# Minibinder design against a Rothia SCP orthologue domain-containing protein

Target sequence: MSVRRRVSEADGAAAFAQVRQVFDTVLSGEKPLISAENRDDIEQSFARLPRSARATAVRYALEELATLAPGNSVEVRVPPYGVTQCIAGPRHTRGTPPSVVETNGFIWCALAAGALTWDDASASGLLTASGERSNLSRYFPLF

Starting binder sequence: NNSEPPTPEEREMIAITVRLFLGHAERYRRGELSPAELRMLRRRMRDFERDFPEEAERYLRRVRELLQ

Here is the predicted structure of the unmutated complex.
Amino acid sequence: MSVRRRVSEADGAAAFAQVRQVFDTVLSGEKPLISAENRDDIEQSFARLPRSARATAVRYALEELATLAPGNSVEVRVPPYGVTQCIAGPRHTRGTPPSVVETNGFIWCALAAGALTWDDASASGLLTASGERSNLSRYFPLF
Amino acid sequence: NNSEPPTPEEREMIAITVRLFLGHAERYRRGELSPAELRMLRRRMRDFERDFPEEAERYLRRVRELLQ
Repeated sequence: MSVRRRVSEADGAAAFAQVRQVFDTVLSGEKPLISAENRDDIEQSFARLPRSARATAVRYALEELATLAPGNSVEVRVPPYGVTQCIAGPRHTRGTPPSVVETNGFIWCALAAGALTWDDASASGLLTASGERSNLSRYFPLF
Repeated sequence: NNSEPPTPEEREMIAITVRLFLGHAERYRRGELSPAELRMLRRRMRDFERDFPEEAERYLRRVRELLQ
């Protein structure tokens, strides 16, 4: 069953463009990446975006991942904005730990935009990924 | 505007989010939450309080108690 998209392309693209503008205003150079030194400042700028823009950008990226990698074996949680399932494979069954990725909206959008790599986020404790198939590094950046 | 009442879609995510926070706080009480996981939980709680201050006051009190 294909993933049902609830965020329109127009709304998603507009919201994510606002997120990109936040990153572009603070980051510079050939490979503008979020680091421990700049992360808090960029996160504060992201937090000043309207709630609807942050939520729409997060959901747009979640739906893109679910479209690229459809399935129900991994759950991606980005509270308080959204949750999706992705990746083909066996479903989580009762009595076993679920395969889960969890992070916040800022980190999720940074991964989606390519402003932060999966490996750096994981090594820095900015996301948690547990269970089989939960390393999603090959799908990022999403845009 | 961040002070606007939650939409119906946001209310669904609020319920899910509060359950996730409680689950992590219970893991904390059992010694099952790493320092990095605790930092991330606290960041998510601040995000939640910024966006839904009335709901945070109502629903996160228990979460905060468990994290003491």

All structures and outcomes here come from computational prediction, not measurement, and real binding may differ.

## 1. Positions 4 and 51

With aspartate in place of Glu4 and glutamine in place of Asp51, the variant is a far poorer predicted binder than the starting design, which remains the template for further changes. In the template, both binder residues make backbone hydrogen bonds to the target's Arg51. Asp51, on helix 2, also rests against that arginine, forms a salt bridge with target Arg54 and hydrogen-bonds to target Tyr81. The variant has no reliable docked position, and either replacement could be responsible.

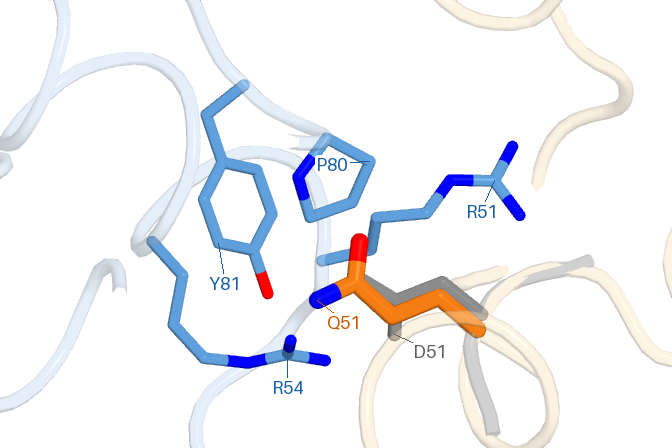
Glutamine (orange) in place of binder Asp51 (gray) is overlaid on the template's pose, with target Arg51, Arg54, Pro80 and Tyr81 in blue. Dashes in these pictures mark polar contacts in a single prediction; only those that persist from model to model count as bonds in the text.

## 2. Positions 2 and 4

Histidine in place of Asn2, together with glutamine in place of Glu4, is predicted to be neutral, and the template is unchanged. In the binder's N-terminal loop, His2 loses the asparagine's hydrogen bond to the backbone of target Arg51, while Gln4 keeps its own backbone bond to that residue. A bond made through the main chain plausibly has little need of the glutamate's charge.

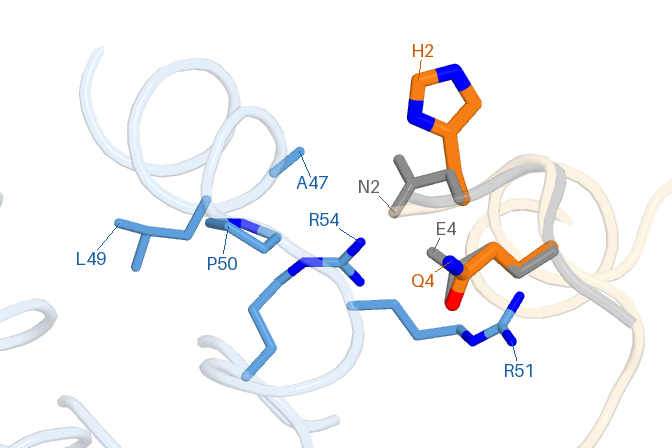
Histidine and glutamine in place of binder Asn2 and Glu4 are shown with target Ala47, Pro50, Arg51 and Arg54.

## 3. Position 50

Threonine in place of Arg50 is computed to be unfavorable and is not kept. The arginine, on helix 2, lies against target Ala47, although it also brings a positive charge near target Arg54. Threonine makes no lasting contact, and the salt bridge from binder Glu9 to target Arg59 disappears too. The long side chain's reach seems to be worth more than any repulsion costs.

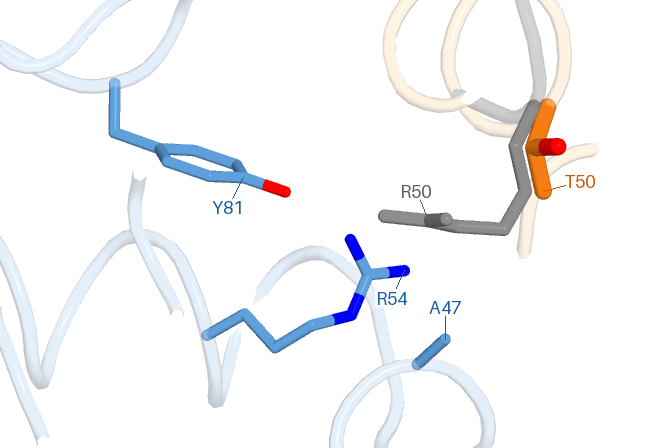
Threonine in place of binder Arg50 is shown with target Ala47, Arg54 and Tyr81.

## 4. Position 13

A variant with phenylalanine in place of Met13 scores level with the template, which stays. From helix 1, the methionine covers the target's Pro80, Tyr81, Gly82 and Val83. The ring keeps Tyr81 and Gly82 but trades the others for target Arg59, and binder Asp51 settles against Tyr81. This patch appears to accept either large hydrophobic side chain.

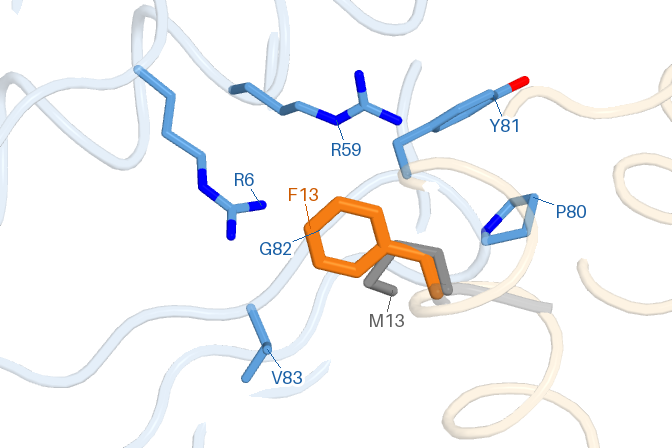
Phenylalanine in place of binder Met13 is shown with target Arg59 and the stretch from Pro80 to Val83.

## 5. Positions 9 and 43

Isoleucine in place of Glu9 and methionine in place of Arg43 give a better predicted binder, which becomes the template. On helix 1, Ile9 gives up a salt bridge with target Arg59 but lies against both Arg59 and target Arg6, whose long side chains offer some nonpolar surface. On helix 2, Arg43 only grazes target Asn104, and Met43 has no consistent partner.

Elsewhere in the binder, Glu12 gains a salt bridge to target Arg6, Asp51 closes up to target Tyr81, and Met13 leaves target Pro80. The gain cannot be assigned to either replacement alone.

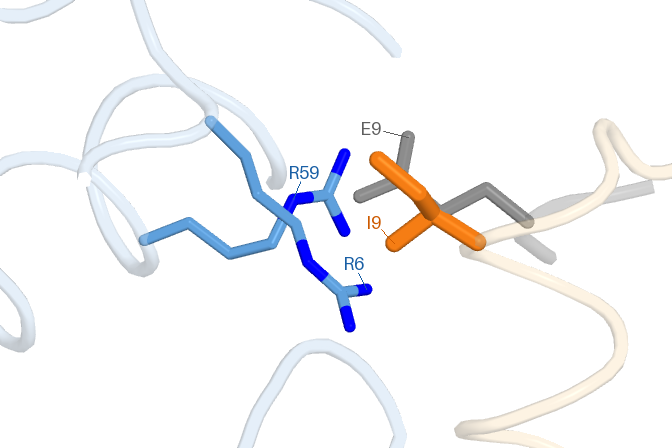
Isoleucine in place of binder Glu9 is shown with target Arg6 and Arg59.

## 6. Position 12

Aspartate in place of Glu12 is predicted to be harmful, so glutamate stays. The shorter acid no longer reaches target Arg6, and binder Ile9 loses touch with target Arg59. Aspartate is also a poor helix former, so the cost may reflect a disturbance of helix 1 rather than simply a missing salt bridge.

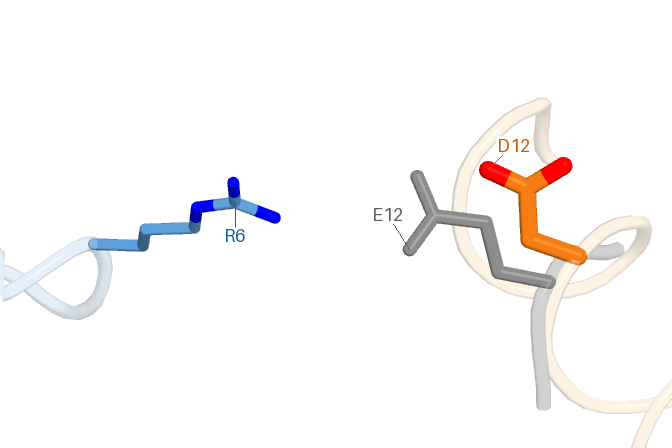
Aspartate in place of binder Glu12 is shown with target Arg6.

## 7. Position 9

With aspartate in place of Ile9, the variant scores below the template and is dropped. Asp9 forms a salt bridge with target Arg6 but loses the isoleucine's packing against Arg6 and Arg59. Binder Arg44 also parts from target Thr103, and binder Asp51 no longer nestles against target Tyr81. Nonpolar contact apparently serves better here than a short acid, even beside arginines.

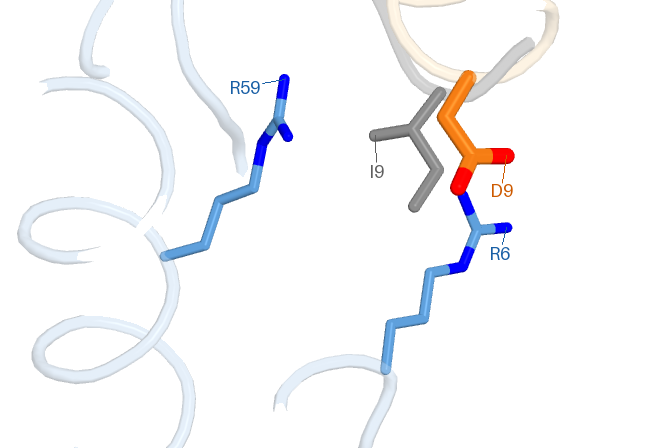
Aspartate in place of binder Ile9 is shown with target Arg6 and Arg59.

## 8. Position 51

Tryptophan in place of Asp51 is predicted to be strongly deleterious, and the template stands. The aspartate fits closely among the target's Arg51, Arg54 and Tyr81, whereas the variant cannot be placed on the target with confidence. The likeliest reading is that the bulky indole has no room at this site.

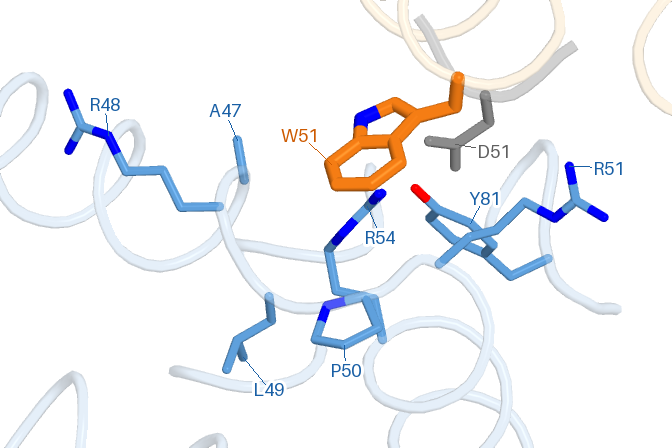
Tryptophan in place of binder Asp51 is overlaid on the template's pose, near target Ala47, Arg51, Arg54 and Tyr81.

## 9. Position 17

Serine in place of Thr17 is computed to be favorable, and this variant is the new template. The threonine, on helix 1, touches the target's Pro79 and Pro80; serine, a methyl group smaller, touches only Pro80. Binder Arg46 gains a salt bridge with target Glu43, while binder Ile9 slips off target Arg6. A smaller side chain may let the helix sit more comfortably over the rigid proline loop.

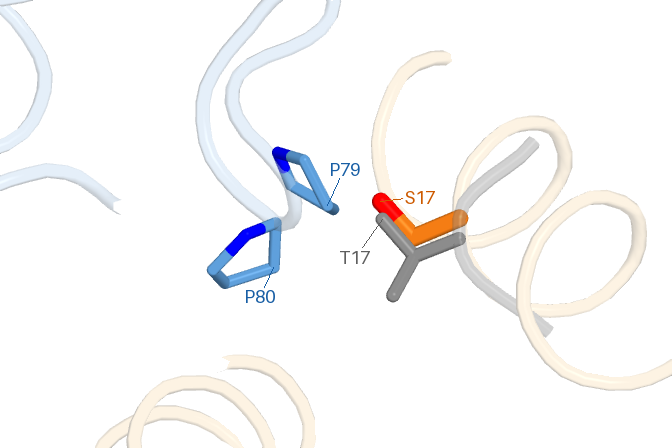
Serine in place of binder Thr17 is shown with target Pro79 and Pro80.

## 10. Positions 13 and 50

The variant carrying glutamate in place of Met13 and glutamine in place of Arg50 scores far below the template and is discarded. Glu13 still meets the target's Tyr81 and Gly82, but puts a charge where hydrophobic side chains have sat well. Gln50 only brushes target Ala47 and lacks the hydrogen bond to Tyr81 that Arg50 makes in this template. Binder Asp51 loses its packing against Tyr81 as well. Both replacements may contribute.

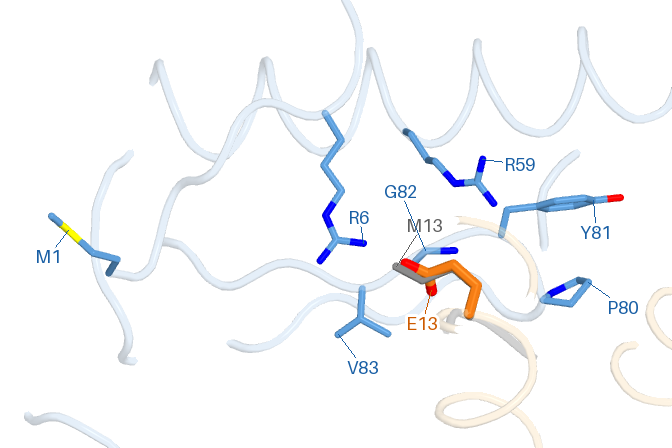
Glutamate in place of binder Met13 is shown with target Arg59, Pro80, Tyr81, Gly82 and Val83.

## 11. Position 17

Valine in place of Ser17 makes a much poorer predicted binder, so serine is retained. Valine touches target Pro79 as well as Pro80, but binder Ile9 comes away from target Arg59 and binder Asp51 stops packing against target Tyr81. With threonine also behind serine, a branched side chain probably props the binder off the prolines. Valine's lack of a hydroxyl may add to the cost.

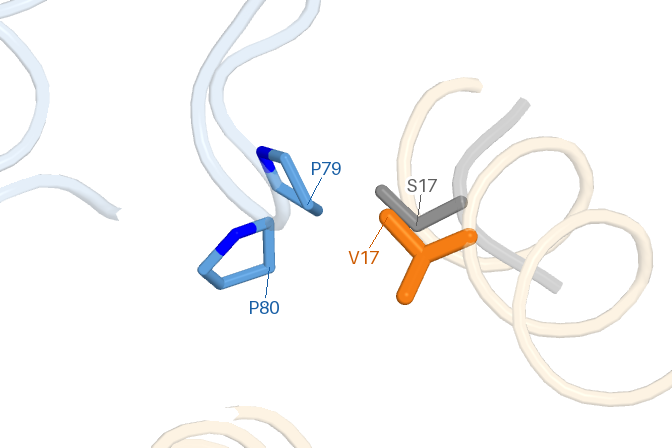
Valine in place of binder Ser17 is shown with target Pro79 and Pro80.

## 12. Position 44

Threonine in place of Arg44 is predicted to be beneficial and is carried into the template. The arginine, on helix 2, contacts the target's Pro79, Glu102 and Asn104, with a salt bridge and a hydrogen bond to Glu102. Threonine keeps only Pro79 and Asn104, but binder Met40 now reaches target Glu102 and Thr103, and binder Ile9 returns to target Arg6. Binder Arg46 loses its salt bridge with target Glu43. Removing the long side chain seems to allow a closer fit that outweighs the lost charge pairs.

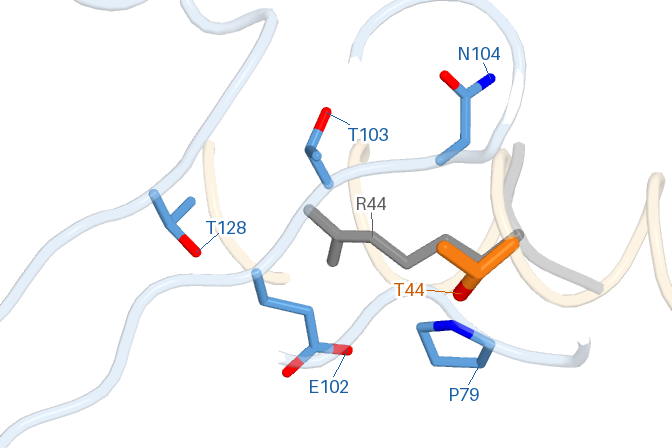
Threonine in place of binder Arg44 is shown with target Pro79, Glu102, Thr103 and Asn104.

## 13. Position 10

Aspartate in place of Glu10 is predicted to be harmless but no improvement, and glutamate stays. The acid on helix 1 switches its salt bridge from target Arg51 to target Arg59, while binder Met43 loses a contact it has acquired with target Asn104. Either arginine appears to be an adequate partner.

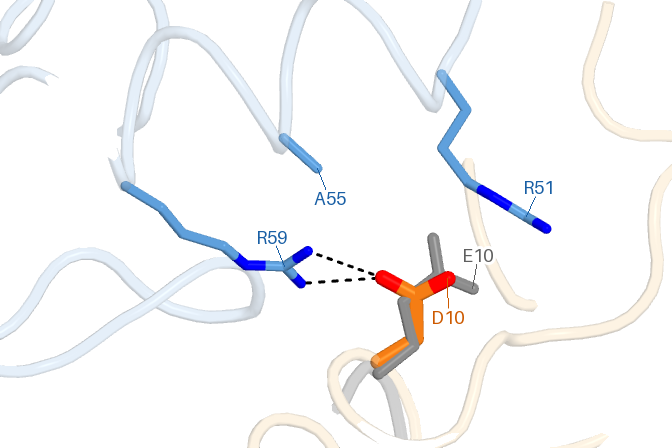
Aspartate in place of binder Glu10 is shown with target Arg51, Ala55 and Arg59.

## 14. Positions 24 and 51

With leucine in place of His24 and alanine in place of Asp51, the variant scores about the same as the template and is not adopted. Leu24, on helix 1, loses the histidine's hydrogen bond to target Glu102 and scarcely reaches it. Ala51 gives up the polar links to target Arg54 and Tyr81, but keeps the backbone bond to target Arg51 and the packing against Arg51 and Tyr81. Binder Asp47 leaves target Pro80, and binder Arg50 moves away from Arg54, perhaps easing repulsion.

The results with glutamine, tryptophan and alanine together suggest that small size matters more than charge at binder position 51, although only tryptophan is tested alone.

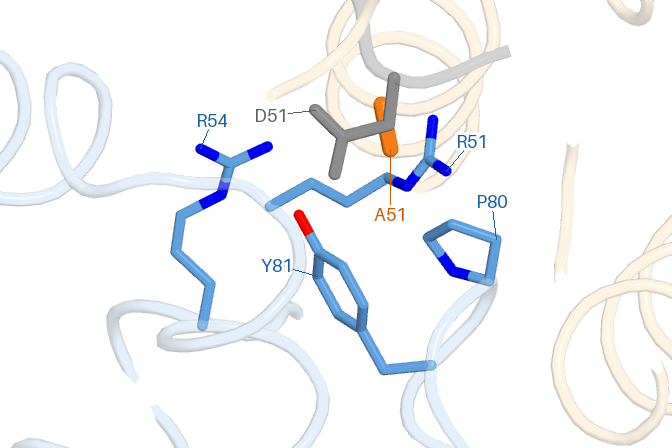
Alanine in place of binder Asp51 is shown with target Arg51, Arg54, Pro80 and Tyr81.

## 15. Positions 10 and 44

Phenylalanine in place of Glu10, combined with isoleucine in place of Thr44, is computed to be unfavorable, and neither is kept. Phe10 exchanges the salt bridge with target Arg51 for packing against Arg51 and Ala55. Ile44 adds target Glu102 to its contacts with Pro79 and Asn104. Binder Met13 regains target Pro80, while binder Ile16 loses target Val83. The missing acid or the extra bulk at either position could explain the decline.

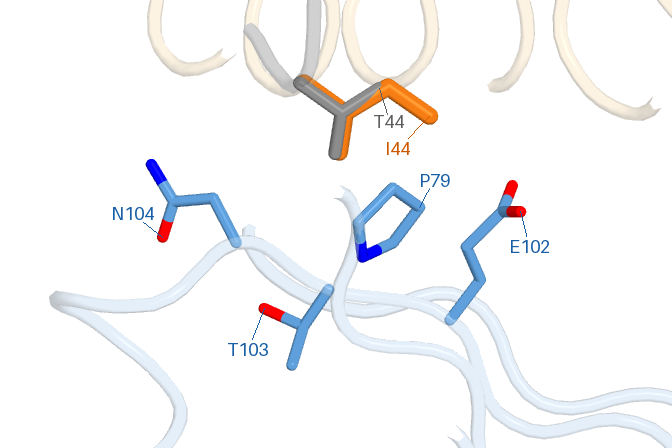
Isoleucine in place of binder Thr44 is shown with target Pro79, Glu102, Thr103 and Asn104.

## 16. Position 10

Lysine in place of Glu10 yields a poorer predicted binder, leaving the template as it is. A positive charge now faces target Arg51 where there was a salt bridge, and binder Glu4 loses its backbone bond to that arginine. Binder Ile16 and Met43 also detach from target Val83 and Asn104, respectively, though Met13 regains target Pro80. Repulsion is the probable cause, consistent with acids faring best here.

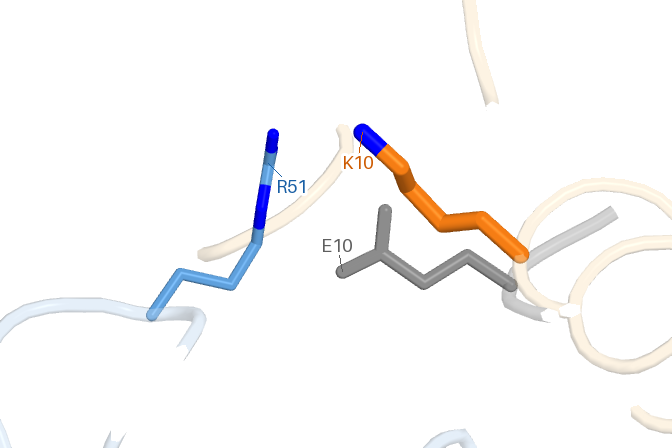
Lysine in place of binder Glu10 is shown with target Arg51.

## 17. Position 39

Glutamate in place of Arg39 is predicted to be neutral, and the template keeps arginine. Neither side chain at this helix 2 position stays in contact with the target, which presumably is why reversing the charge matters so little.

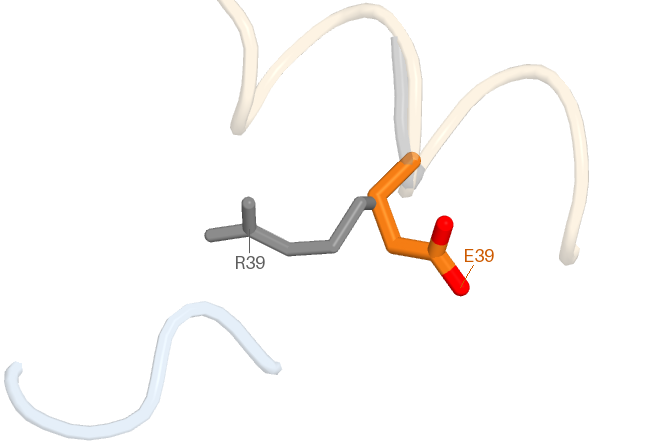
Glutamate in place of binder Arg39 is shown, with no target residue near enough to draw.

## 18. Positions 12 and 48

A variant with valine in place of Glu12 and methionine in place of Phe48 scores on a par with the template, which is retained. Val12 loses the salt bridge to target Arg6, while Met48, on helix 2, takes over the ring's contact with target Pro80. Binder Ser17 picks up target Pro79, and binder Met43 and Asp47 let go of target Asn104 and Pro80, respectively. The Arg6 salt bridge looks dispensable, at least in this combination.

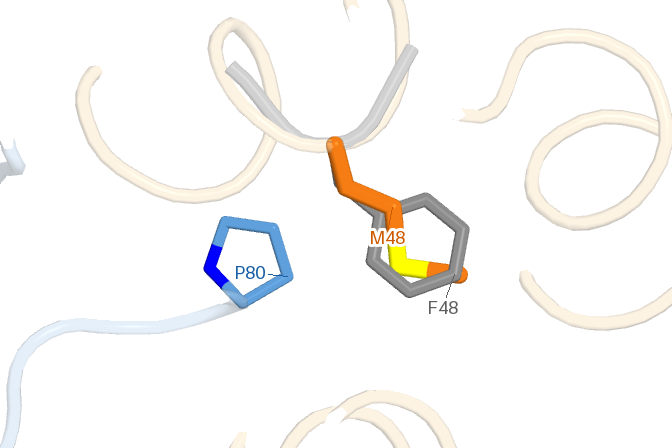
Methionine in place of binder Phe48 is shown with target Pro80.

## 19. Positions 12 and 40

Isoleucine in place of Glu12 plus leucine in place of Met40 is computed to make little difference, and the template stands. Ile12, like valine, has no stable target partner. Leu40 keeps the methionine's contacts with target Glu102, Thr103 and Leu127, and trades Leu126 for Thr128. Binder Met43 moves from target Asn104 to Leu126, and binder Asp47 hydrogen-bonds to Asn104. Binder Ile9 and Ile16 lose target Arg6 and Val83, respectively. The gains and losses appear to cancel.

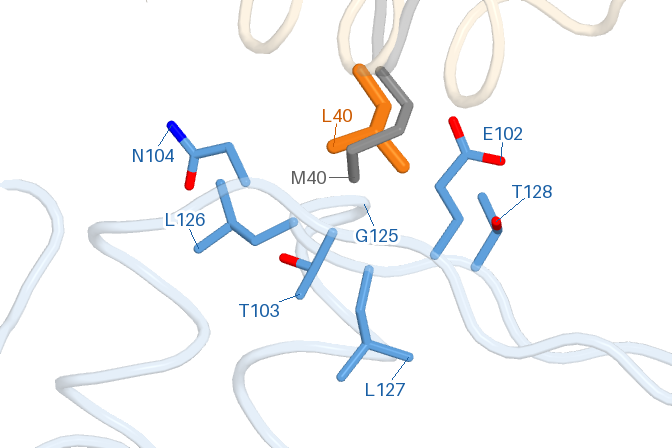
Leucine in place of binder Met40 is shown with target Glu102, Thr103, Leu126, Leu127 and Thr128.

## Final design

The best design is the template from variant 12, with isoleucine in place of Glu9, serine in place of Thr17, methionine in place of Arg43 and threonine in place of Arg44. It is a far better predicted binder than the starting design, and its interface is modelled with confidence.

Final binder sequence: NNSEPPTPIEREMIAISVRLFLGHAERYRRGELSPAELRMLRMTMRDFERDFPEEAERYLRRVRELLQ

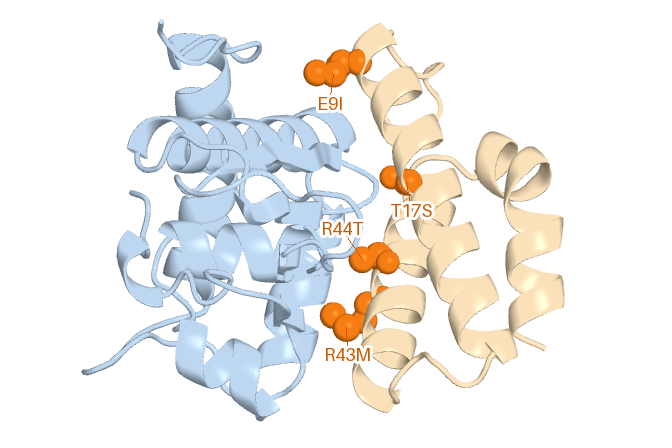
The final complex is shown with the target in pale blue, the binder in pale orange and the side chains that differ from the start as orange spheres.

## What the predictions favor

The center of the site is the target's stretch from Pro79 to Val83, covered by binder Met13, Ile16, Ser17, Phe21, Thr44, Asp47, Phe48, Asp51 and Phe52. The predictions favor large hydrophobic side chains at binder positions 13 and 48, where methionine and phenylalanine both serve, and small ones facing the prolines: serine at 17 and threonine at 44. A hydrophobic residue at 40, methionine or leucine, covers the target around Thr103 and Leu127.

On the target's arginine-rich side, the favored binder residues are isoleucine at 9, an acid at 10, arginine at 50 and a small residue at 51, whose backbone bonds to target Arg51. Several salt bridges prove expendable, so close fit seems to count for more than pairing every charge.

The predictions argue against bulk at binder position 51, branching at 17, lysine at 10, aspartate at 9 or 12, and shortening Arg50. Glutamate at 13 is also suspect, though it is tested only alongside another replacement.